The binder covered a patch of its target, a glutaredoxin family protein from Microbacteriaceae, made up of a beta strand, the loop after it and a few residues from neighboring loops and helices. A tyrosine and a tryptophan offered broad rings to pack against, with charged side chains around them. The starting design, a 72-residue minibinder, paired its second strand with the target's strand and laid its second helix against those rings.

Target sequence: MAGRAAGGAIRGLAYAGRMSATVLTLVGKPGCHLCDDARGVVTQVLEGLDATRAAEVTLEERSILDDPALADRFAEEIPVLLIDGRVHNYWRIDAERLRQALVER

Starting binder sequence: HKPTVEEVIRIIENAEKQGIEEILLEFEDEEEGRRFLKALMRELRKRGKFLSFFYFEEDGKYYYEIDLEEDQ

Folding the sequences together gives this model.
């Protein structure tokens, strides 16, 4: 009796080949000049990435005015840049460090 | 963990005069570090001194790197 079902052991691994997507979160508020400066730096860094890497990075902008929890965490520290939910840089964003953090992944 | 916010501000000001480019703060406790950073940044904001701060964790400790302003 050779009742072994053929195939079916490999499914599910193909989506594991999805590349390392990166989410940048810039926390600030409207009317914040330092936040506007930070956005400019982040945007410039993203524009400098090669097309393949740029397609893997998403910039999400959040306002402390829209989220009390964010205000409790960061009101004194905005702008704050998080990479995949972890704080990376506060106030003045360093373009070279951000670029390196994005290409080293 | 011994220096107060005022002492760190004096350290920053002295380091800038000496041309030192950065200062590293180390904490054993994440929440203590977060509270200290908030207080430090509040005082720096009052003085209009907006620096670049970086955060990282290493070997179970919590670090904030402060890049000091270059004289321009």
């Amino acid at each position: 009796m050779a009742g072994r079902a053929a195939g079916g052991a490999i499914r599910g691994l193909a989506y594991a080949g999805r590349m390392s997507a990166t989410v940048l979160t810039l926390v600030g508020k409207p009317g914040c000049h330092l936040c506007d400066d930070a956005r400019g730096v982040v945007t410039q860094v993203l524009e400098g990435l090669d097309a393949t890497r740029a397609a893997e990075v998403t910039l999400e902008e959040r306002s402390i005015l829209d989220d009390p929890a964010l205000a409790d965490r960061f009101a004194e520290e905005i702008p704050v840049l998080l990479i995949d939910g972890r704080v990376h840089n506060y106030w003045r964003i360093d373009a070279e460090r951000l670029r390196q953090a994005l290409v080293e992944r | 963990h011994k220096p107060t916010v005022e002492e760190v501000i004096r350290i920053i000001e002295n380091a800038e005069k000496q041309g030192i480019e950065e200062i590293l703060l180390e904490f054993e406790d994440e929440e203590e570090g977060r509270r200290f950073l908030k207080a430090l940044m509040r005082e720096l904001r009052k003085r209009g001194k907006f620096l670049s701060f970086f955060y990282f964790e290493e070997d179970g400790k919590y670090y904030y790197e402060i890049d000091l302003e270059e004289d321009q």

All structures and outcomes here were computed by prediction, and none was measured in an assay.

## Variant 1: S52N

The mutation under test was S52N, and it gave a far looser predicted binder than the starting design. Ser52, on the binder's second strand, had hydrogen bonded to the target's Asn89 and to the backbone of its Arg92. Asparagine kept the first bond but lost the second, and the binder's Phe54 shifted from target Asn89 and Asp94 toward His88. The longer side chain probably fitted poorly in a space suited to a small hydroxyl. The starting design remained the current lead.

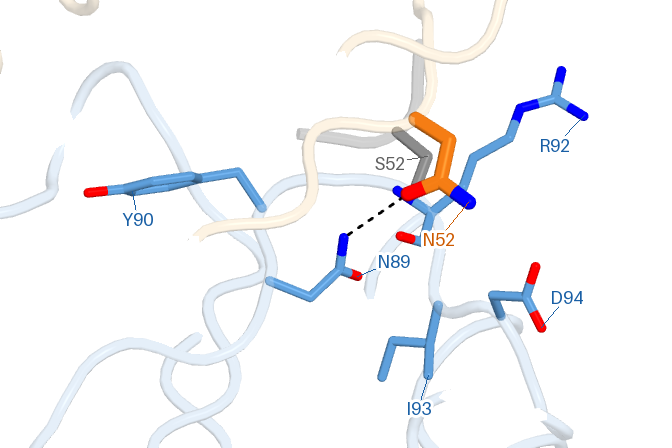
S52N, with the old side chain in gray, the new one in orange, and target residues Asn89, Tyr90, Arg92, Ile93 and Asp94 in blue. Dashes in these pictures mark polar contacts in a single prediction; the text counts only contacts that most of the models share.

## Variant 2: K49L

For predicted binding, K49L was beneficial. This binder loop position only grazed the target's Trp91, whether as lysine or leucine, so direct contact did not explain the gain. Nearby, binder Leu51 gained a backbone hydrogen bond with target Arg92, while several polar contacts elsewhere were lost or rearranged. Leucine may have helped the loop settle against the target. K49L was carried forward.

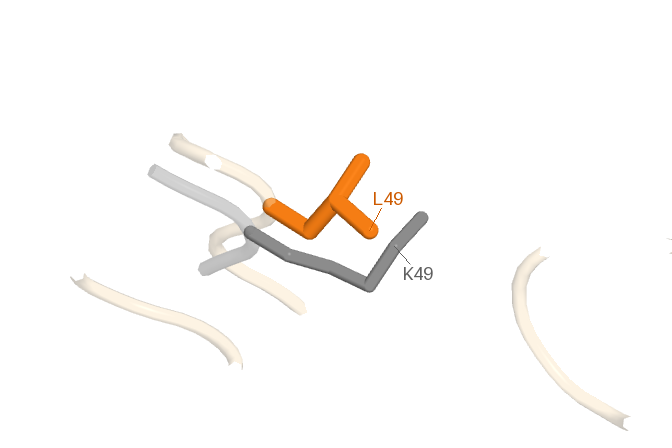
K49L, with no target residue close enough to be drawn.

## Variant 3: M41V

Introducing M41V sharply lowered the predicted affinity. From the binder's second helix, Met41 had reached the target's Glu77, Tyr90 and Trp91, whereas valine touched only Trp91. A short, branched side chain apparently could not fill the same space, and valine also tends to sit less comfortably in a helix. Met41 stayed.

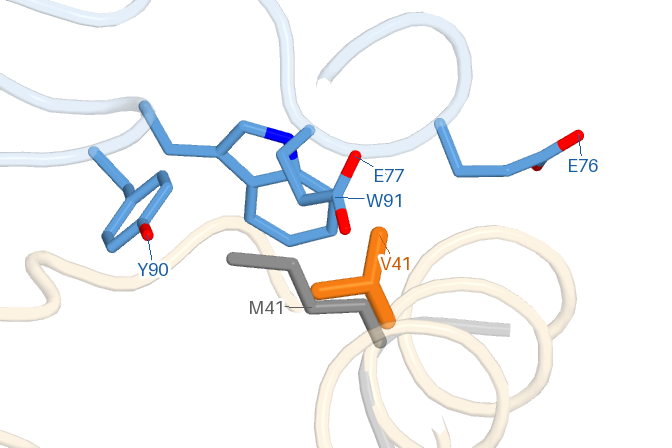
M41V beside target residues Glu76, Glu77, Tyr90 and Trp91.

## Variant 4: L44K and F54N

L44K and F54N were evaluated together, and the result was predicted to bind far more loosely than the current lead. In the binder, Leu44 on the helix had rested against target Trp91, and Phe54 on the strand against target Asn89, Asp94 and Arg97. The variant could not be placed reliably on the target, so its contacts were unknown. Making two hydrophobic contacts polar was a plausible cause, but neither mutation could be singled out. Both were dropped.

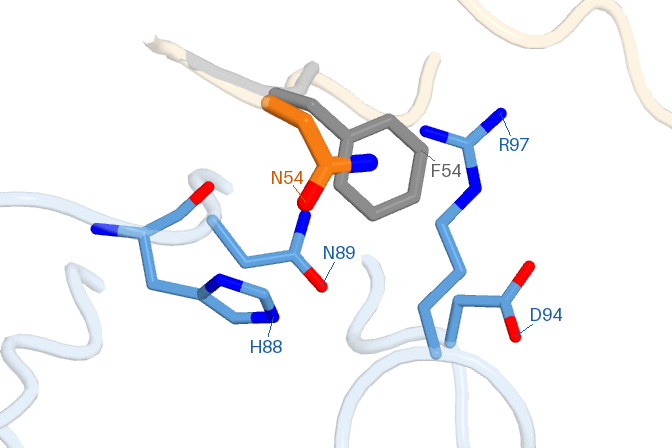
F54N, with the variant laid onto the earlier design's pose, near target residues His88, Asn89, Asp94 and Arg97.

## Variant 5: F50Q

F50Q was harmful to modelled binding. Phe50, in the binder loop leading into the second strand, had lain against the target's Leu34 and Trp91. Glutamine still touched Leu34, kept the backbone hydrogen bond to target Arg92 and now leaned on that residue, but it lost Trp91. A polar amide was probably a poorer partner for this hydrophobic spot, and the current lead kept Phe50.

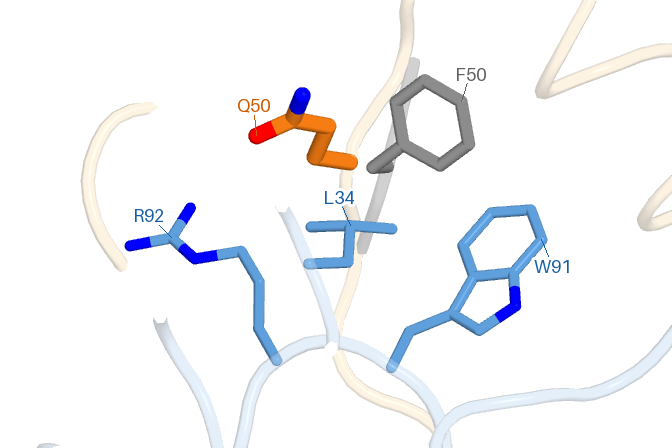
F50Q with target residues Leu34, Trp91 and Arg92.

## Variant 6: F53G

Putting F53G into the binder greatly reduced its expected affinity. Phe53 had done two jobs on the second strand: its backbone hydrogen bonded to the target's Asn89 and Tyr90, and its ring pressed against Tyr90 and Trp91. No trustworthy binding arrangement emerged for the variant, which was discarded. Glycine removed the side chain, and its flexibility may also have loosened the strand.

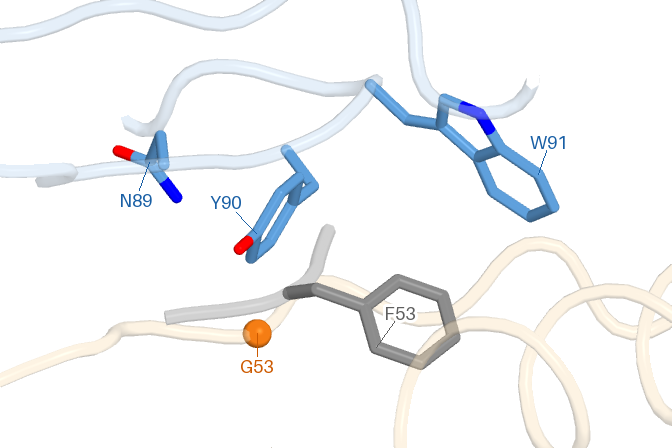
F53G with target residues Asn89, Tyr90 and Trp91.

## Variant 7: S52T and Y55E

This variant combined S52T with Y55E, and it was a much weaker binder in the prediction. On the binder's second strand, Thr52 kept the hydrogen bond to the backbone of target Arg92, but both it and the backbone of binder Phe53 lost their bonds to target Asn89. Glu55 retained the tyrosine's contacts with target Val87 and His88 and added a hydrogen bond to target Tyr90, which lost its contact with binder Tyr64.

Either the disturbed hydrogen bonds or a charge placed against an aromatic ring could have been costly. Neither mutation was kept.

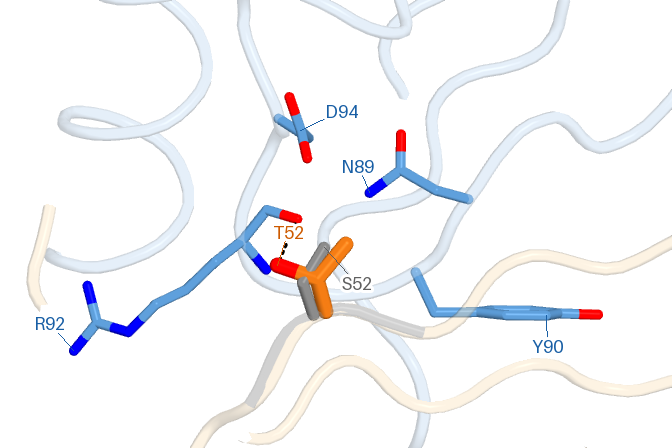
S52T with target residues Asn89, Tyr90, Arg92 and Asp94.

## Variant 8: F53I and Y55R

Together, F53I and Y55R benefited predicted binding. Both preserved the strand pairing. Binder Ile53 met the target's Tyr90 and Trp91 as phenylalanine had, and binder Arg55 still lay against target Val87 and bonded to the His88 backbone, despite bringing a positive charge near target Arg86.

Isoleucine favors beta strands, and arginine's long hydrocarbon stem can stand in for part of a ring, so either might have helped. This variant alone could not divide the credit, and both entered the current lead.

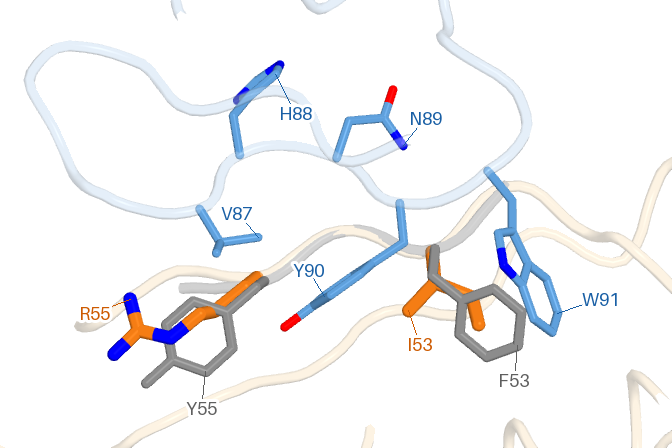
F53I and Y55R along target residues Val87, His88, Asn89, Tyr90 and Trp91.

## Variant 9: E70Q

Introducing E70Q left the predicted affinity about where it was. Neither glutamate nor glutamine made a lasting contact with the target from this position in the binder's tail, so the charge seemed to matter little. The mutation was not adopted.

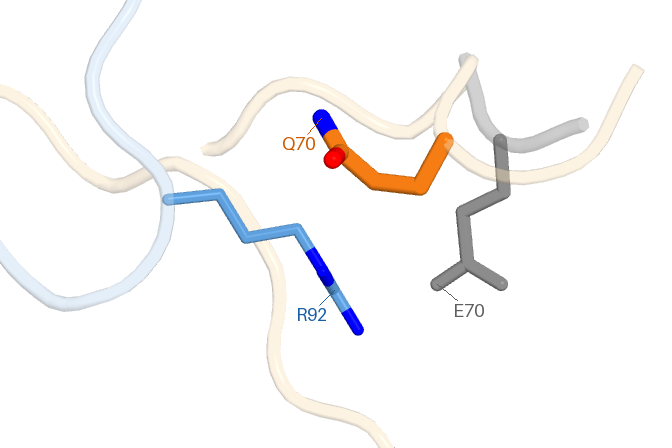
E70Q with target residue Arg92.

## Variant 10: M41W

With M41W, the design was predicted to bind far more loosely than the current lead. Tryptophan touched the same target residues as methionine: Glu77, Tyr90 and Trp91. Around it, however, the binder's Leu37, Arg45 and Ile53 lost their respective contacts with target Tyr90, Glu76 and Trp91. The rigid double ring probably crowded its neighbors away. Since valine had seemed too short, the site appeared to call for reach without bulk, and Met41 stayed.

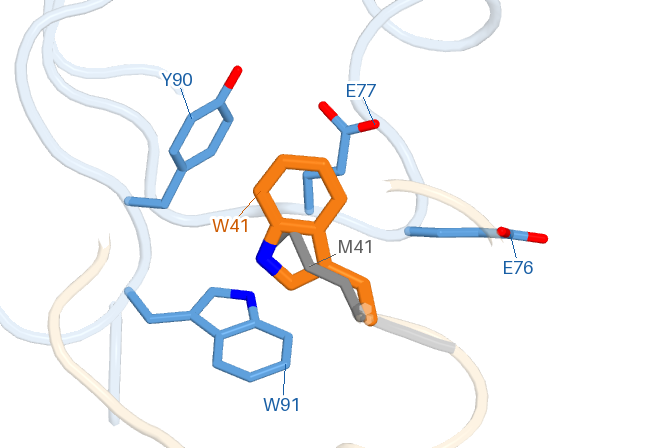
M41W among target residues Glu76, Glu77, Tyr90 and Trp91.

## Variant 11: F54Y and E57W

For computed binding, the pairing of F54Y with E57W was harmful. On the binder's second strand, Tyr54 stayed against target Arg97 but traded Asn89 and Asp94 for His88. Binder Glu57 had formed a salt bridge with target Arg86, which tryptophan hardly reached. Losing that charge pair was a reasonable explanation, though the added hydroxyl at position 54 could also have contributed. Both mutations were left behind.

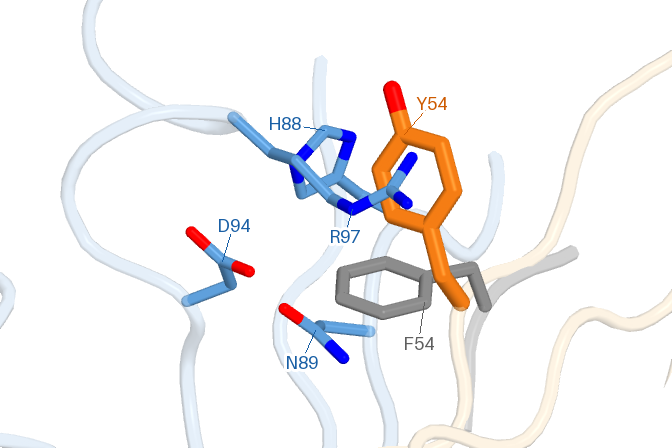
F54Y with target residues His88, Asn89, Asp94 and Arg97.

## Variant 12: F54V

Introducing F54V raised the predicted affinity. Valine touched only the target's Arg97, giving up phenylalanine's contacts with Asn89 and Asp94. Elsewhere, binder Arg45 came to rest on target Trp91, and binder Leu51 regained a backbone hydrogen bond with target Arg92 that had lapsed in variant 8. A compact, strand-favoring side chain may have let the surrounding interface close up. F54V joined the current lead.

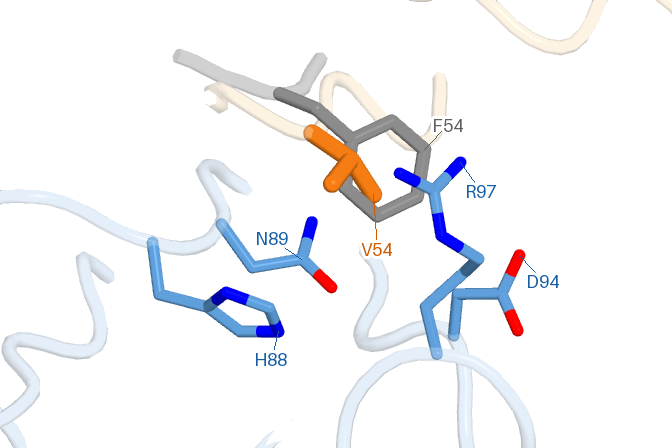
F54V with target residues His88, Asn89, Asp94 and Arg97.

## Variant 13: I53F

I53F restored the original residue, and the result was a looser predicted binder than the current lead. Phenylalanine made the same backbone bonds and met the same target rings, Tyr90 and Trp91, so the contacts did not explain the drop. The comparison did isolate binder position 53, showing that isoleucine was preferred in this setting, perhaps for its shape or its strand preference. Ile53 was retained.

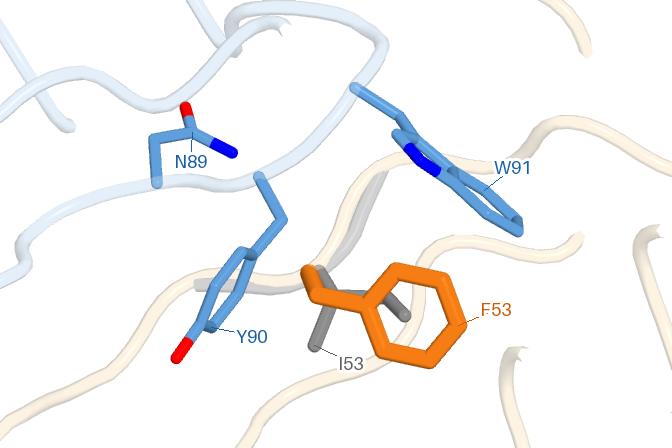
I53F against target residues Asn89, Tyr90 and Trp91.

## Variant 14: E69R

E69R was inconsequential for predicted binding. It reversed a charge in the binder's tail, but neither side chain engaged the target consistently, which probably explained the indifference. The current lead was unchanged.

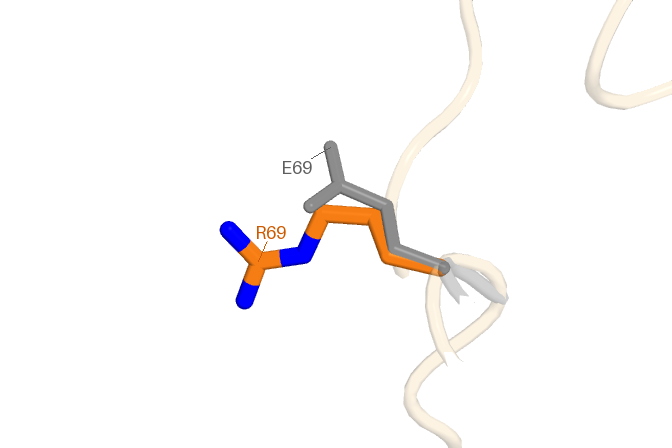
E69R, with no target residue near enough to be shown.

## Variant 15: F50M

The binder kept roughly the same modelled affinity with F50M. Methionine preserved the loop's contacts with target Leu34 and Trp91, along with the backbone hydrogen bond to target Arg92. Set beside the glutamine result, this suggested that the position needed a sizable hydrophobic group, aromatic or otherwise. Phe50 stayed in the current lead.

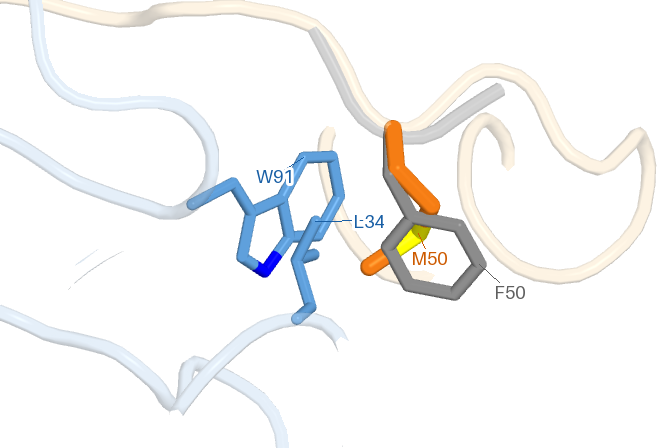
F50M with target residues Leu34 and Trp91.

## Variant 16: D71F

The mutation evaluated here was D71F, and the variant was expected to bind about as tightly as the current lead. Like the aspartate before it, phenylalanine in the binder's tail found no stable partner on the target. A hydrophobic ring apparently added little with nothing to rest against, and it was not kept.

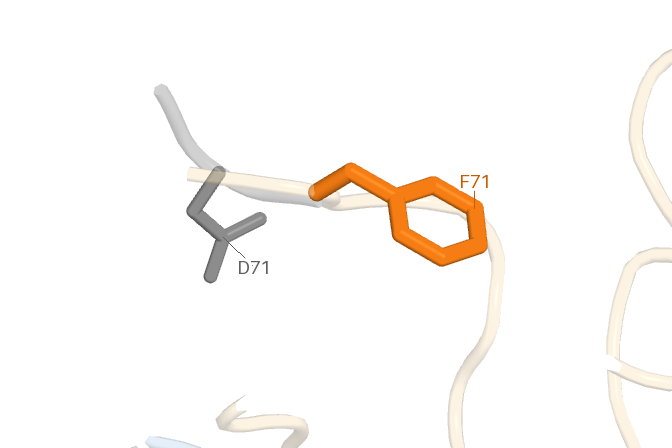
D71F, with the old binder laid onto the new pose and no target residue close enough to be drawn.

## Variant 17: M41R and I53F

M41R combined with I53F was severely harmful to predicted binding. The binder's Met41 and Ile53 had both covered the target's Tyr90 and Trp91, and the variant's placement was too uncertain to read new contacts. I53F alone had caused a smaller drop from the same design, suggesting that arginine added to the damage, probably by bringing a charge into the hydrophobic center. Neither mutation was carried forward.

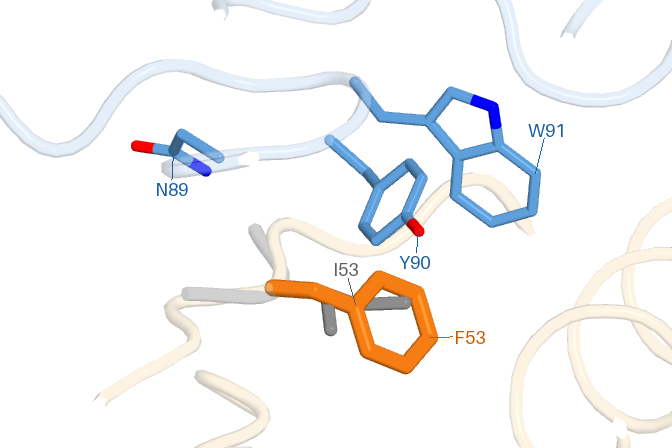
I53F, with the variant laid onto the earlier design's pose, beside target residues Asn89, Tyr90 and Trp91.

## Variant 18: E57D

Introducing E57D essentially preserved the predicted affinity. The shorter acid on the binder's second strand still formed a salt bridge with target Arg86, and binder Arg55 picked up a hydrogen bond to the backbone of target Val87. Side-chain length seemed to matter little while the charge pair held. The current lead kept Glu57.

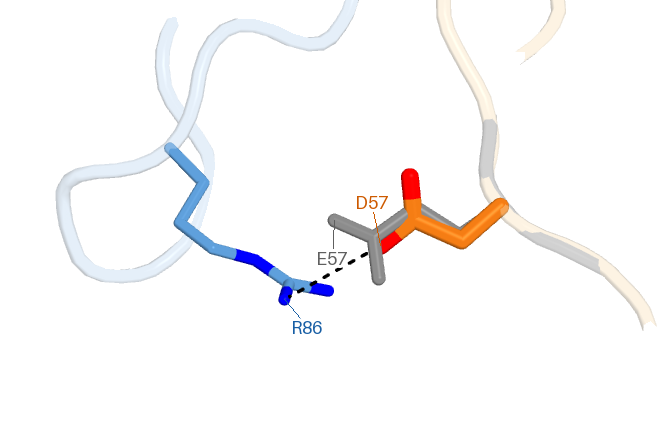
E57D with target residue Arg86.

## What the predictions favored

The best design overall was variant 12, which carried K49L, F53I, F54V and Y55R. It was predicted to bind far better than the starting design, with a confidently modelled interface.

Final binder sequence: HKPTVEEVIRIIENAEKQGIEEILLEFEDEEEGRRFLKALMRELRKRGLFLSIVRFEEDGKYYYEIDLEEDQ

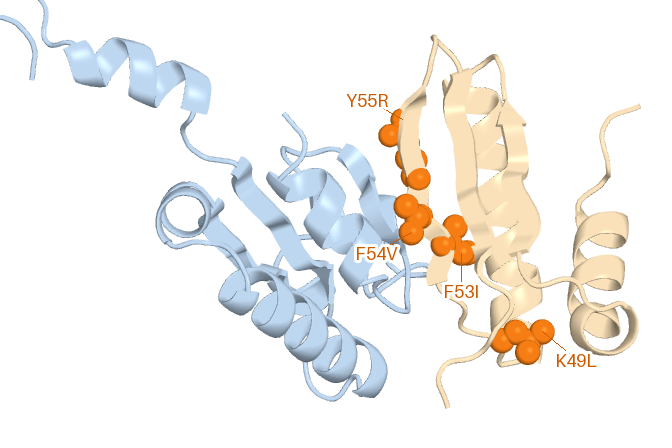
The whole final complex, with the target in pale blue, the binder in pale orange and the side chains that differ from the start as orange spheres.

Above all, the predictions favored well-fitted hydrophobic cover for the target's Tyr90 and Trp91. On the binder, that meant a long, flexible methionine at position 41, isoleucine in preference to phenylalanine at 53, and phenylalanine or methionine at 50. The binder's Leu37 and Leu44 completed this cover, although neither was tested alone. Leucine at binder position 49 also helped, probably indirectly.

They also favored a binder strand that held its backbone hydrogen bonds to the target from His88 to Arg92. Along that strand, a small serine suited position 52, and valine did better than phenylalanine at 54. Arginine was accommodated at 55, though its own contribution was never isolated, and either acid at 57 could pair with target Arg86.

Mutations in the binder's tail, at positions 69 to 71, made little predicted difference. The changes to avoid were at the center of the interface: a short, bulky or probably charged residue at binder position 41, a polar one at 50, a larger one at 52, or glycine at 53.